Mutations in a minibinder for a PPPDE domain-containing protein

The target is a PPPDE domain-containing protein from Eurotiomycetidae, and the sequence shown may be one domain of it.

Target sequence: MPPTVKLHVAIYRSGVYKHWSLFVEGATDSEKIILHAVGYSTRYRFEMQNSNARQSKSLVELVYLCDVPAFKVEAIKDTAKNAVIHNEFAGYNCQDYVLELLDDLEAEGIIDRGDATYAANKASVKGKQEGLA

Starting minibinder sequence: MKYKIRILSGVPFEKNGKWIALIFLEVTEEDEEGSSSFGLKLESSDIKDEKEGLEWHNKIGDYIEENLGEVDDEDYEKEVLDRIKEFLKKN

The predicted pose of the binder on its target:
Amino acid sequence: MPPTVKLHVAIYRSGVYKHWSLFVEGATDSEKIILHAVGYSTRYRFEMQNSNARQSKSLVELVYLCDVPAFKVEAIKDTAKNAVIHNEFAGYNCQDYVLELLDDLEAEGIIDRGDATYAANKASVKGKQEGLA
Amino acid sequence: MKYKIRILSGVPFEKNGKWIALIFLEVTEEDEEGSSSFGLKLESSDIKDEKEGLEWHNKIGDYIEENLGEVDDEDYEKEVLDRIKEFLKKN
């Protein structure tokens, strides 16, 4: 049985606004990775951390998405690093980054977009996306 | 004791005639494991349009990243907020 990692959207709270990341959860601490865009309007940048989202004091929710083979973790990191960050739009934020990264992972074949469980989980994440106002 | 501060997210918007900057900050104690976070909310009634609102928000973000990467005060939320407000009065 080939080893797998779990993919989650990690949702962090500070007041009403929520920060999102993609959490790649392998079995060991060294296999726990946070992928996100950090910064502020028009000045976001990619960041990768070896960190366990479950230990964040700010974590509100961890939304499971799917399992992926562990040998694909480097491709996930590369996709996240190369994902387009749309700093040309003042409204673009960390939540957009995560959703677009999922789209990229689907396009690369790393995530099976046709899997019913994944599709339902992604829809749940999309329903949590916050409009600015 | 030193606290490392960085911005995770920042969003500008207009509501009820006021411009609002919401800034989500991560705090790491230099010798400790793990991190915590806090949010700042800054408001201005002096902003005329969306371009000015973005510029105002980004002045705040730039100030934080250039000047507030470390703070020594255990009441770091208040120190950060006070220093931002003083910066905005001058600029």
């Amino acid at each position: 049985m080939p080893p797998t990692v779990k993919l989650h959207v990690a949702i962090y709270r500070s007041g009403v606004y929520k920060h999102w990341s993609l959490f790649v959860e392998g079995a060991t601490d060294s296999e726990k990775i946070i992928l996100h865009a950090v910064g502020y309007s028009t000045r976001y940048r990619f960041e990768m951390q070896n960190s366990n989202a479950r230990q964040s004091k700010s974590l509100v929710e961890l939304v499971y998405l799917c399992d992926v083979p562990a040998f694909k973790v480097e491709a996930i990191k590369d996709t996240a690093k190369n994902a387009v960050i749309h700093n040309e739009f003042a409204g673009y934020n960390c939540q957009d980054y995560v959703l677009e990264l999922l789209d990229d992972l689907e396009a690369e074949g790393i995530i099976d977009r046709g899997d019913a469980t994944y599709a339902a989980n992604k829809a749940s994440v999309k329903g949590k996306q916050e409009g600015l106002a | 004791m030193k606290y490392k501060i960085r911005i995770l997210s920042g969003v500008p918007f207009e509501k009820n005639g006021k411009w609002i900057a919401l800034i989500f900050l991560e705090v790491t104690e230099e010798d400790e494991e793990g991190s915590s976070s806090f949010g700042l909310k800054l408001e201005s009634s002096d902003i005329k349009d969306e371009k000015e609102g973005l510029e105002w928000h980004n002045k705040i973000g730039d100030y934080i990243e250039e000047n507030l990467g470390e703070v020594d005060d255990e009441d770091y939320e208040k120190e950060v907020l006070d220093r931002i407000k003083e910066f905005l009065k001058k600029n």

Nobody has measured binding here: every structure, contact and effect described below comes out of a structure prediction model.

Problem: Trial 1 takes the starting design as the parent sequence and makes one mutation in the binder's first strand, Leu8 to Asn. The side chain stays similar in size but turns from greasy to polar. Does the strand tolerate that?

Solution: The mutation is computed to be unfavorable, so the parent sequence stays as it is. In the parent, Leu8 rests against the target's His19 and its backbone pairs with the backbone of Gly39. With Asn8 the model settles on no dependable placement, so no new contacts can be read. A likely reason is that a polar amide is a poor substitute for a hydrophobic side chain here.

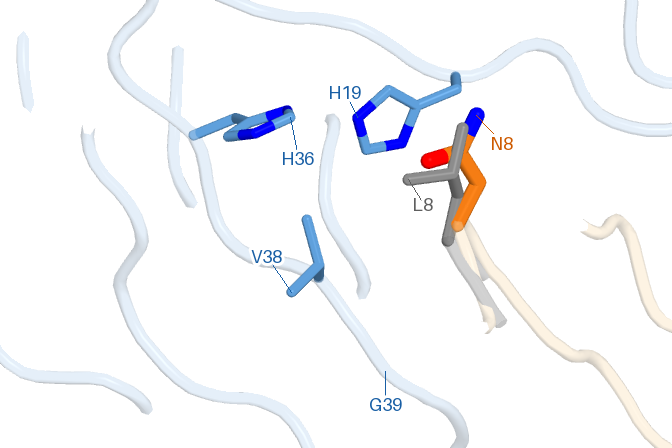
Leu8 to Asn, with the old side chain in gray, the new one in orange and the target's His19, His36, Val38 and Gly39 in blue. Here and below, any dashes link polar atoms that lie close in one sampled model; the text follows the consensus of the predictions, so the two can differ.

Problem: Trial 2 makes two mutations in the same strand, Arg6 to Lys and Ile7 to Thr. One keeps its positive charge, while the other gives up some hydrophobic surface. What is the net effect?

Solution: The pair is computed to be neutral, and the parent sequence is kept. Arg6 forms a salt bridge with the target's Glu47 but lies near the like-charged Arg45; Lys6 keeps the salt bridge. Ile7 touches Tyr40, and Thr7 touches both Tyr40 and Gly39. The preserved charge and contacts probably explain why so little changes.

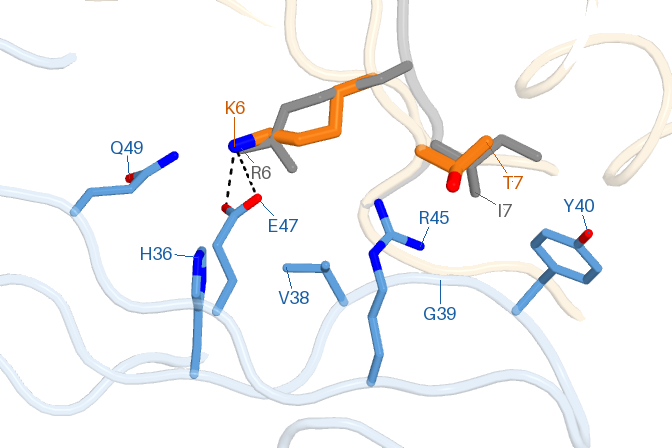
Arg6 to Lys and Ile7 to Thr, near the target's Gly39, Tyr40, Arg45 and Glu47.

Problem: Trial 3 combines Pro12 to Tyr, at the end of the first strand, with Gly61 to Trp, on the first helix. Both mutations put a large aromatic ring where there was a small residue. Is there room?

Solution: Together they are computed to be strongly unfavorable, and the parent sequence stands. Pro12 sits against the target's Ser41, and Gly61 only grazes Tyr40. The model gives the double mutant no reliable pose, so the contacts cannot show which mutation does the harm. Crowding is a reasonable suspicion, since Trp is far larger than Gly.

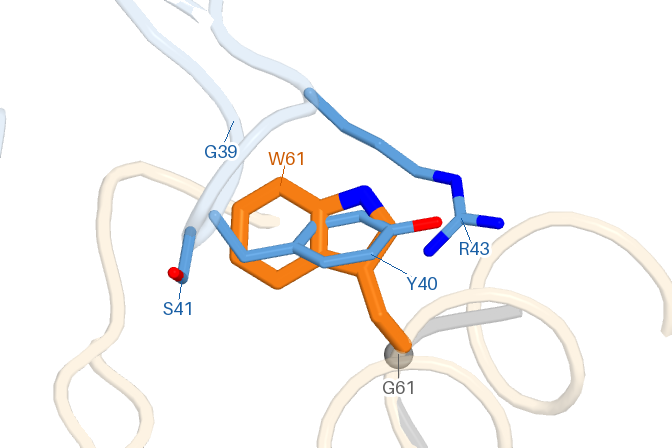
Gly61 to Trp, laid onto the earlier design's pose, near the target's Gly39, Tyr40, Ser41 and Arg43.

Problem: Trial 4 returns to position 8 with Leu8 to Phe. This time the side chain stays hydrophobic but becomes bulkier and aromatic. Is hydrophobic character enough?

Solution: It does not appear to be: the mutation is computed to be unfavorable, and Leu8 stays in the parent sequence. Leu8's contact with the target's His19 and its backbone pairing with Gly39 have no readable counterpart, because the placement of the mutant is uncertain. Phe is probably too large for a place that Leu fills.

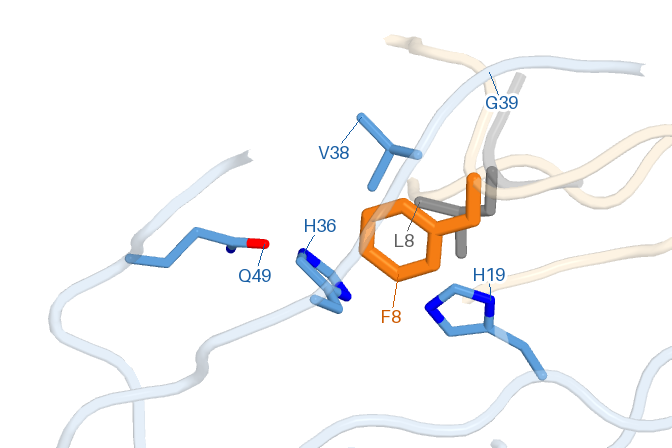
Leu8 to Phe, near the target's His19, His36, Val38 and Gly39.

Problem: Trial 5 pairs Arg6 to Leu with Val11 to Ile, both in the first strand. The first removes a charge, and the second adds a little hydrophobic bulk. Does losing the charge matter?

Solution: The combination is computed to be neutral, so the parent sequence does not change. Leu6 gives up the salt bridge with the target's Glu47 and touches Val38 instead. Ile11 keeps Val11's contact with Tyr17 but not the one with Leu132. Losing the salt bridge may cost little because Arg6 also sits near the like-charged Arg45.

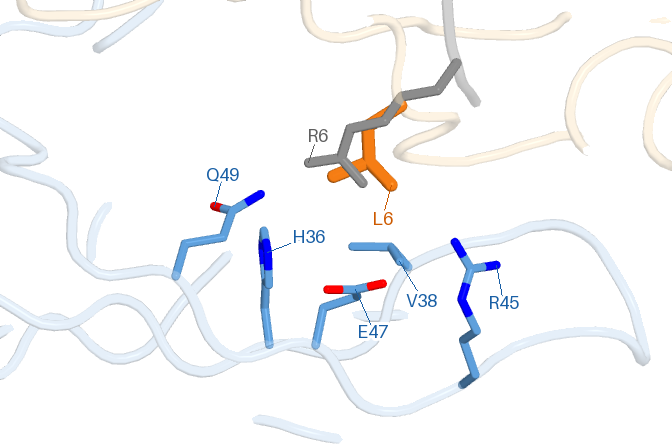
Arg6 to Leu, near the target's Val38, Arg45 and Glu47.

Problem: Trial 6 changes Val11 to Arg, replacing a compact hydrophobic residue with a long, positively charged one. How will the first strand take it?

Solution: Its effect is computed to be neutral, and the parent sequence keeps Val11. Both side chains lie against the target's Tyr17 and Leu132. The long, partly greasy stem of Arg can plausibly stand in for Val.

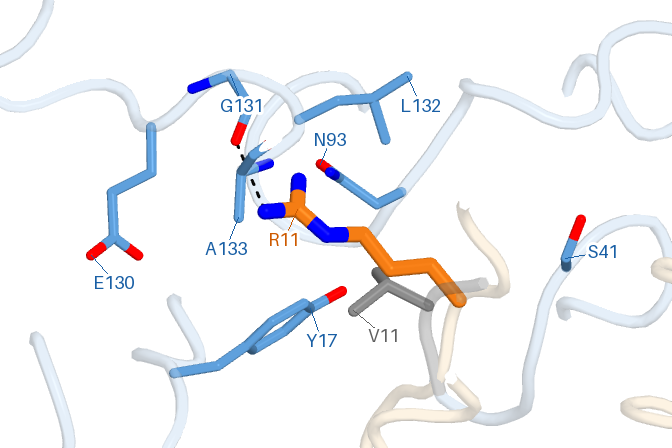
Val11 to Arg, near the target's Tyr17, Asn93 and Leu132.

Problem: Trial 7 mutates Ile7 to His, trading a branched hydrophobic side chain for a polar ring. Can a ring serve at this position?

Solution: The mutation is computed to be unfavorable, and the parent sequence retains Ile7. Ile7 leans on the target's Tyr40, while the His7 variant has no trustworthy pose to compare. The contacts therefore leave the cause open, though a polar ring may simply suit the spot less well than Ile.

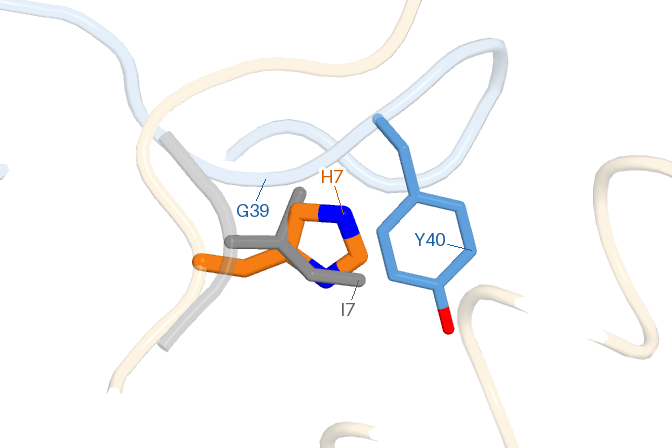
Ile7 to His, near the target's Gly39 and Tyr40.

Problem: Trial 8 moves to the first helix and changes Glu65 to Asn. The side chain becomes shorter and loses its negative charge. Is that charge worth having?

Solution: Removing it is computed to be unfavorable, so Glu65 remains in the parent sequence. Glu65 packs against the target's Tyr40 and forms a salt bridge with Arg45. Asn65 has only a hydrogen bond to Tyr40. The missing charge probably matters, because a neutral residue cannot form a salt bridge with Arg.

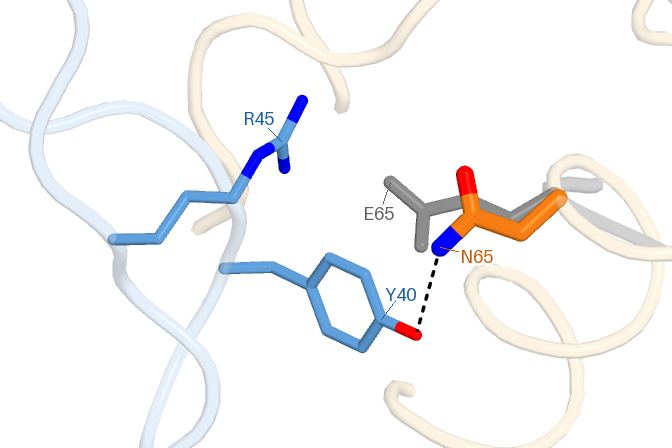
Glu65 to Asn, near the target's Tyr40 and Arg45.

Problem: Trial 9 goes to the second strand, where Phe24 becomes Ile. An aromatic ring gives way to a smaller, branched side chain. Is less bulk a loss?

Solution: On the contrary, the mutation is computed to be strongly favorable, and the parent sequence now carries Ile24. Phe24 touches the target's Tyr12, Arg13, Ser14 and His19; Ile24 touches Ser14, Tyr17, Lys18 and His19. Nearby, Ser9 gains a hydrogen bond to Tyr44, and Leu22 now reaches Tyr17. One plausible reason is that Ile branches next to the backbone, a shape that suits strands.

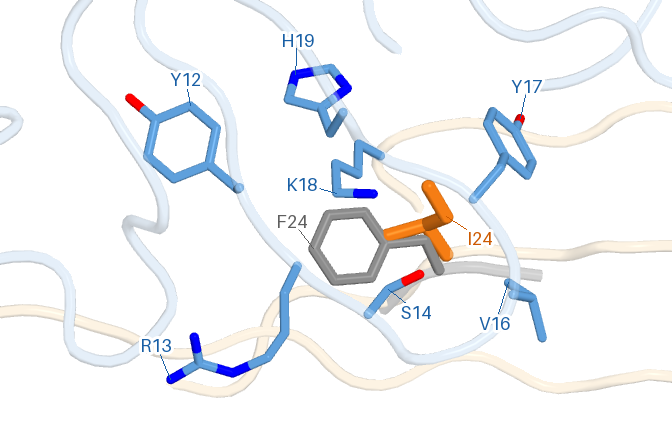
Phe24 to Ile, near the target's Ser14, Tyr17, Lys18 and His19.

Problem: Trial 10 tests the neighboring residue, Ile23 to Asp, which puts a negative charge where a hydrophobic side chain was. Does it matter at this spot?

Solution: It matters a great deal: the mutation is computed to be strongly unfavorable, and the parent sequence keeps Ile23. The old side chain hardly meets the target, coming only near Val16, and the mutant has no dependable pose. Lost target contacts therefore do not explain the result. The charge may instead upset the binder's own packing.

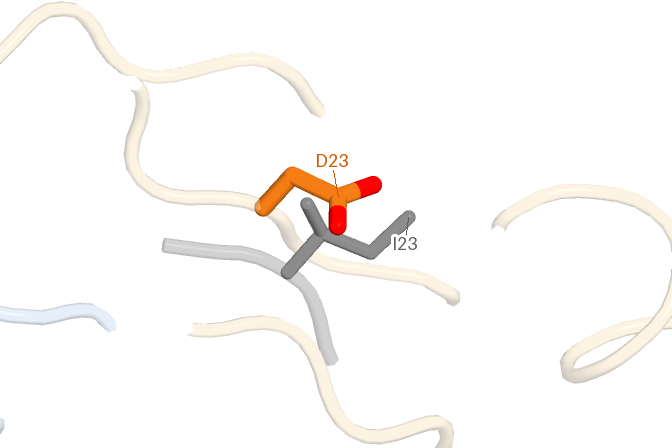
Ile23 to Asp, with no target residue close enough to be drawn.

Problem: Trial 11 combines Pro12 to Phe, in the first strand, with Ser35 to Pro, in a loop. One adds an aromatic ring, and the other stiffens the chain. Do they help as a pair?

Solution: The pair is computed to be favorable, and both mutations enter the parent sequence. Phe12 keeps the contact with the target's Ser41 and adds Ala90. Pro35 keeps the backbone pairing with Lys57 and gains both packing and a backbone hydrogen bond at Ser56. The extra hydrophobic surface is a likely contributor, but the two effects cannot be separated.

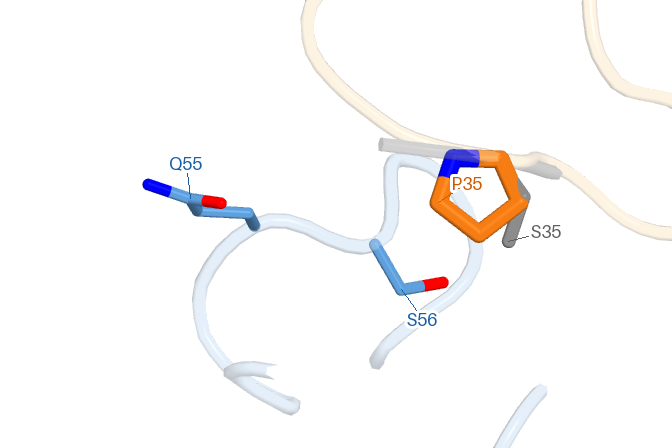
Ser35 to Pro, near the target's Gln55 and Ser56.

Problem: Trial 12 turns Ile24 back to Phe, now alongside Phe12 and Pro35. Does the ring fare any better in this new setting?

Solution: It is computed to be unfavorable, so Ile24 stays in the parent sequence. Phe24 touches everything Ile24 does on the target, plus Tyr12 and Arg13, yet Ser9 loses its hydrogen bonds to Tyr17 and Tyr44. More contact is evidently not enough, and the branched shape of Ile again looks the better match for the strand.

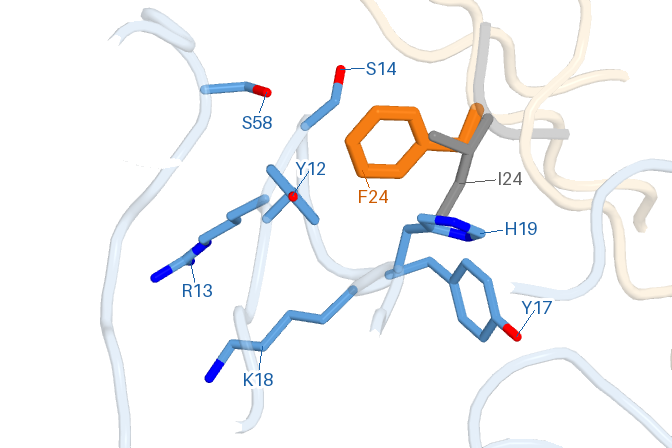
Ile24 to Phe, near the target's Tyr12, Arg13, Ser14, Tyr17, Lys18 and His19.

Problem: Trial 13 joins Phe13 to Tyr, in the first strand, with Ile23 to Met, in the second. The first adds a hydroxyl group, and the second swaps a branched side chain for a flexible one. Are these changes mild enough?

Solution: Together they are computed to be unfavorable, and neither is carried forward. Phe13 packs against the target's Ala133, whereas Tyr13 only skims Leu132. Met23 picks up Tyr40, but Ser9 and the backbone of Gly10 both lose hydrogen bonds to Tyr17. The added polarity of Tyr13 may hurt, though the blame cannot be divided.

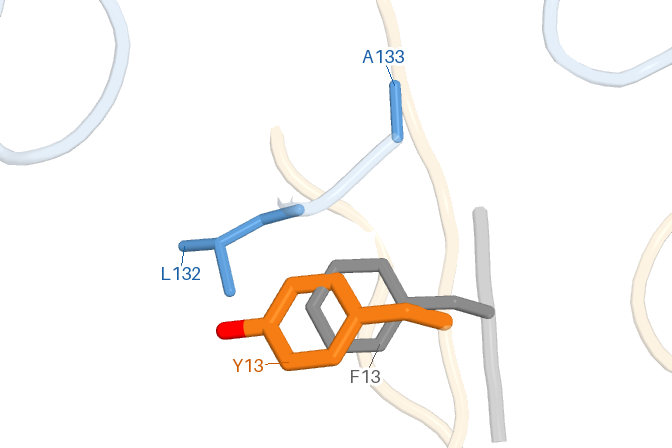
Phe13 to Tyr, near the target's Leu132 and Ala133.

Problem: Trial 14 changes Asn58 to His on the first helix. Both residues are polar, but His is larger and aromatic. What might the ring bring?

Solution: The mutation is computed to be favorable, and His58 joins the parent sequence. Both side chains pack on the target's Tyr40 and Arg43. His58 adds hydrogen bonds to Thr42, Arg43 and the backbone of Ser41. Its ring probably suits the site because it can pack and form hydrogen bonds at once.

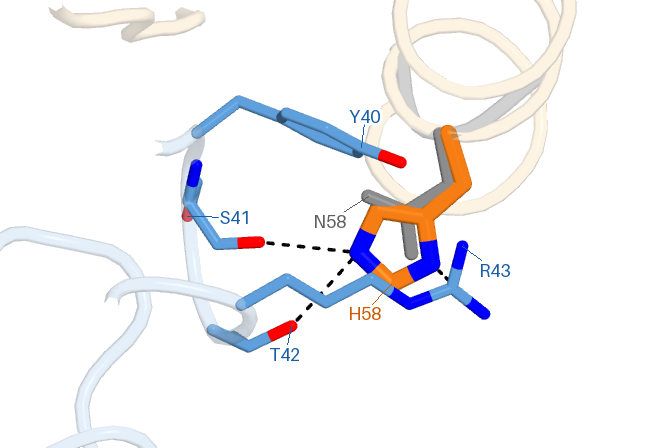
Asn58 to His, near the target's Tyr40, Ser41, Thr42 and Arg43.

Problem: Trial 15 tries Ile24 to Leu. The two side chains contain the same atoms and differ only in where they branch. Can so small a difference count?

Solution: It seems to, since the mutation is computed to be unfavorable and the parent sequence holds on to Ile24. Leu24 keeps the target's Ser14 and His19 but loses Tyr17 and Lys18. Ser9 also loses its backbone pairing with Gly39. Leu branches farther from the backbone, which probably fits this strand less well.

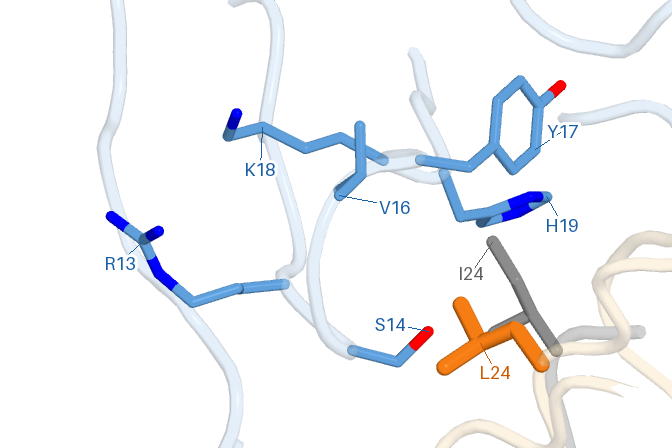
Ile24 to Leu, near the target's Ser14, Tyr17, Lys18 and His19.

Problem: Trial 16 pairs Arg6 to Ile with Val11 to Glu, so one charge leaves the first strand and an opposite one arrives. Where does the balance fall?

Solution: The double mutation is computed to be neutral, leaving the parent sequence unchanged. Ile6 has no lasting contact with the target. Glu11 keeps Val11's contacts with Tyr17, Asn93 and Leu132 and adds a hydrogen bond to Asn93. Position 11 probably accepts varied chemistry as long as the side chain can still lie against Tyr17.

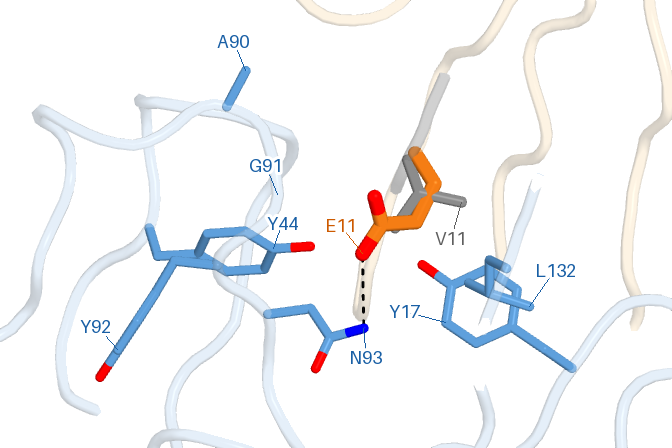
Val11 to Glu, near the target's Tyr17, Asn93 and Leu132.

Problem: Trial 17 combines Leu22 to Pro, in the second strand, with Asp62 to Glu, on the first helix. The second keeps its charge and adds length. Can the design absorb both?

Solution: The pair is computed to be strongly unfavorable, and the parent sequence keeps Leu22 and Asp62. Pro22 still touches the target's Val16 but loses Tyr17. Glu62 keeps the salt bridge with Arg43 but loses the hydrogen bonds to Tyr40. Pro commonly disrupts strands, which may weigh heavily, but the trial does not isolate it.

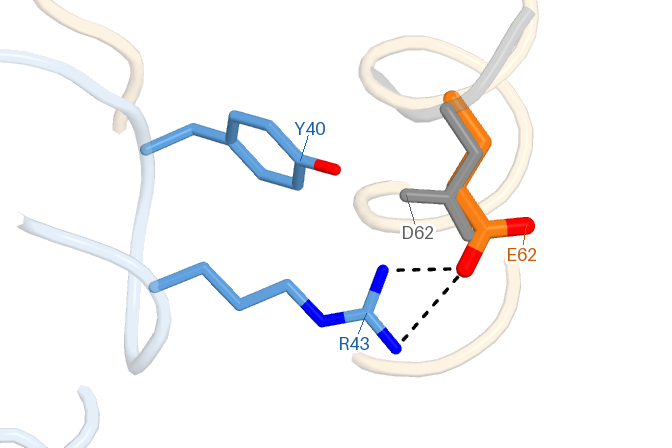
Asp62 to Glu, near the target's Tyr40 and Arg43.

Problem: Trial 18 mutates Arg6 to Ser on its own, leaving a short, uncharged side chain. Does the position need more than that?

Solution: Apparently not, as the mutation is computed to be neutral; the parent sequence keeps Arg6. Ser6 makes no steady contact with the target, so the salt bridge with Glu47 is gone. Repulsion from Arg45 may have offset much of its value.

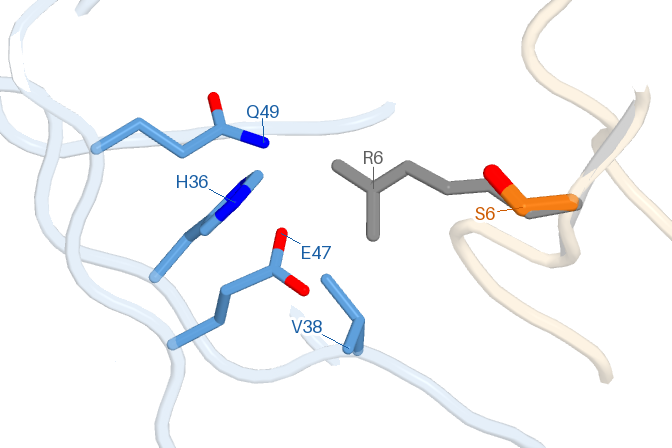
Arg6 to Ser, near the target's His36, Val38, Glu47 and Gln49.

Problem: Trial 19 changes Leu22 to Tyr, placing a larger, aromatic side chain in the second strand. Is it an improvement?

Solution: The change is computed to be neutral, and Leu22 stays. Both side chains pack on the target's Val16 and Tyr17, which probably explains the similar result.

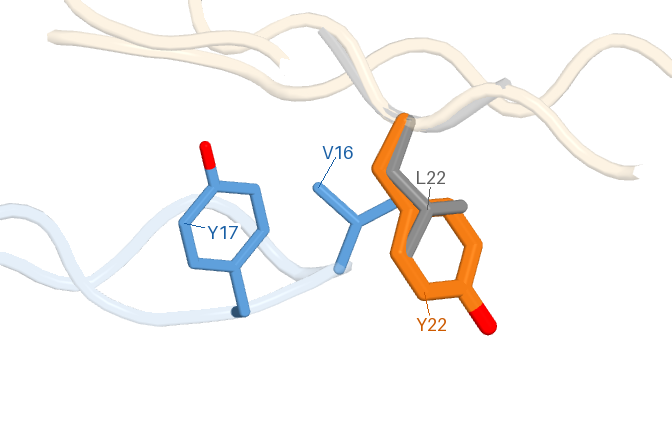
Leu22 to Tyr, near the target's Val16 and Tyr17.

The best design overall is the parent sequence set in trial 14. It carries Phe12, Ile24, Pro35 and His58, and is computed to be strongly favorable relative to the start.

Final sequence: MKYKIRILSGVFFEKNGKWIALIILEVTEEDEEGPSSFGLKLESSDIKDEKEGLEWHHKIGDYIEENLGEVDDEDYEKEVLDRIKEFLKKN

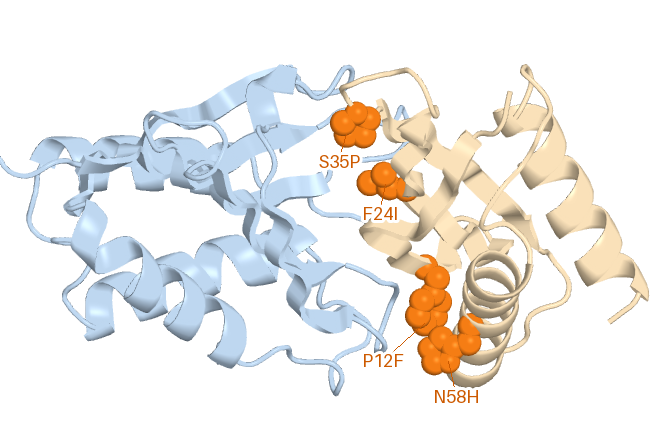
The whole final complex, with the target in pale blue, the binder in pale orange and the side chains that differ from the start as orange spheres.

What does this target want from a binder? The predictions favor a first strand that pairs with the target's Gly39, with Leu at position 8, where both a polar and a bulkier side chain do worse. Position 7 suits Ile and seems to tolerate Thr, but not His. In the second strand, Ile at 24 is preferred over Phe and Leu, and Asp at 23 should be avoided.

On the helix, His58 is favored for packing on Tyr40 and Arg43 while hydrogen bonding around Ser41 and Thr42. Glu65 is better than Asn, although its salt bridge with Arg45 no longer appears in the final model. Asp62 bonds to Tyr40 and Arg43, but its replacement was tested only alongside Pro22, so its importance is less certain. Phe12 and Pro35 are likewise supported only as a pair.

Positions 6 and 11 are forgiving, and Leu22 can become Tyr at no predicted cost. Those are the places to vary a design for other reasons, while the hydrophobic strand positions and the polar contacts of the helix deserve more care.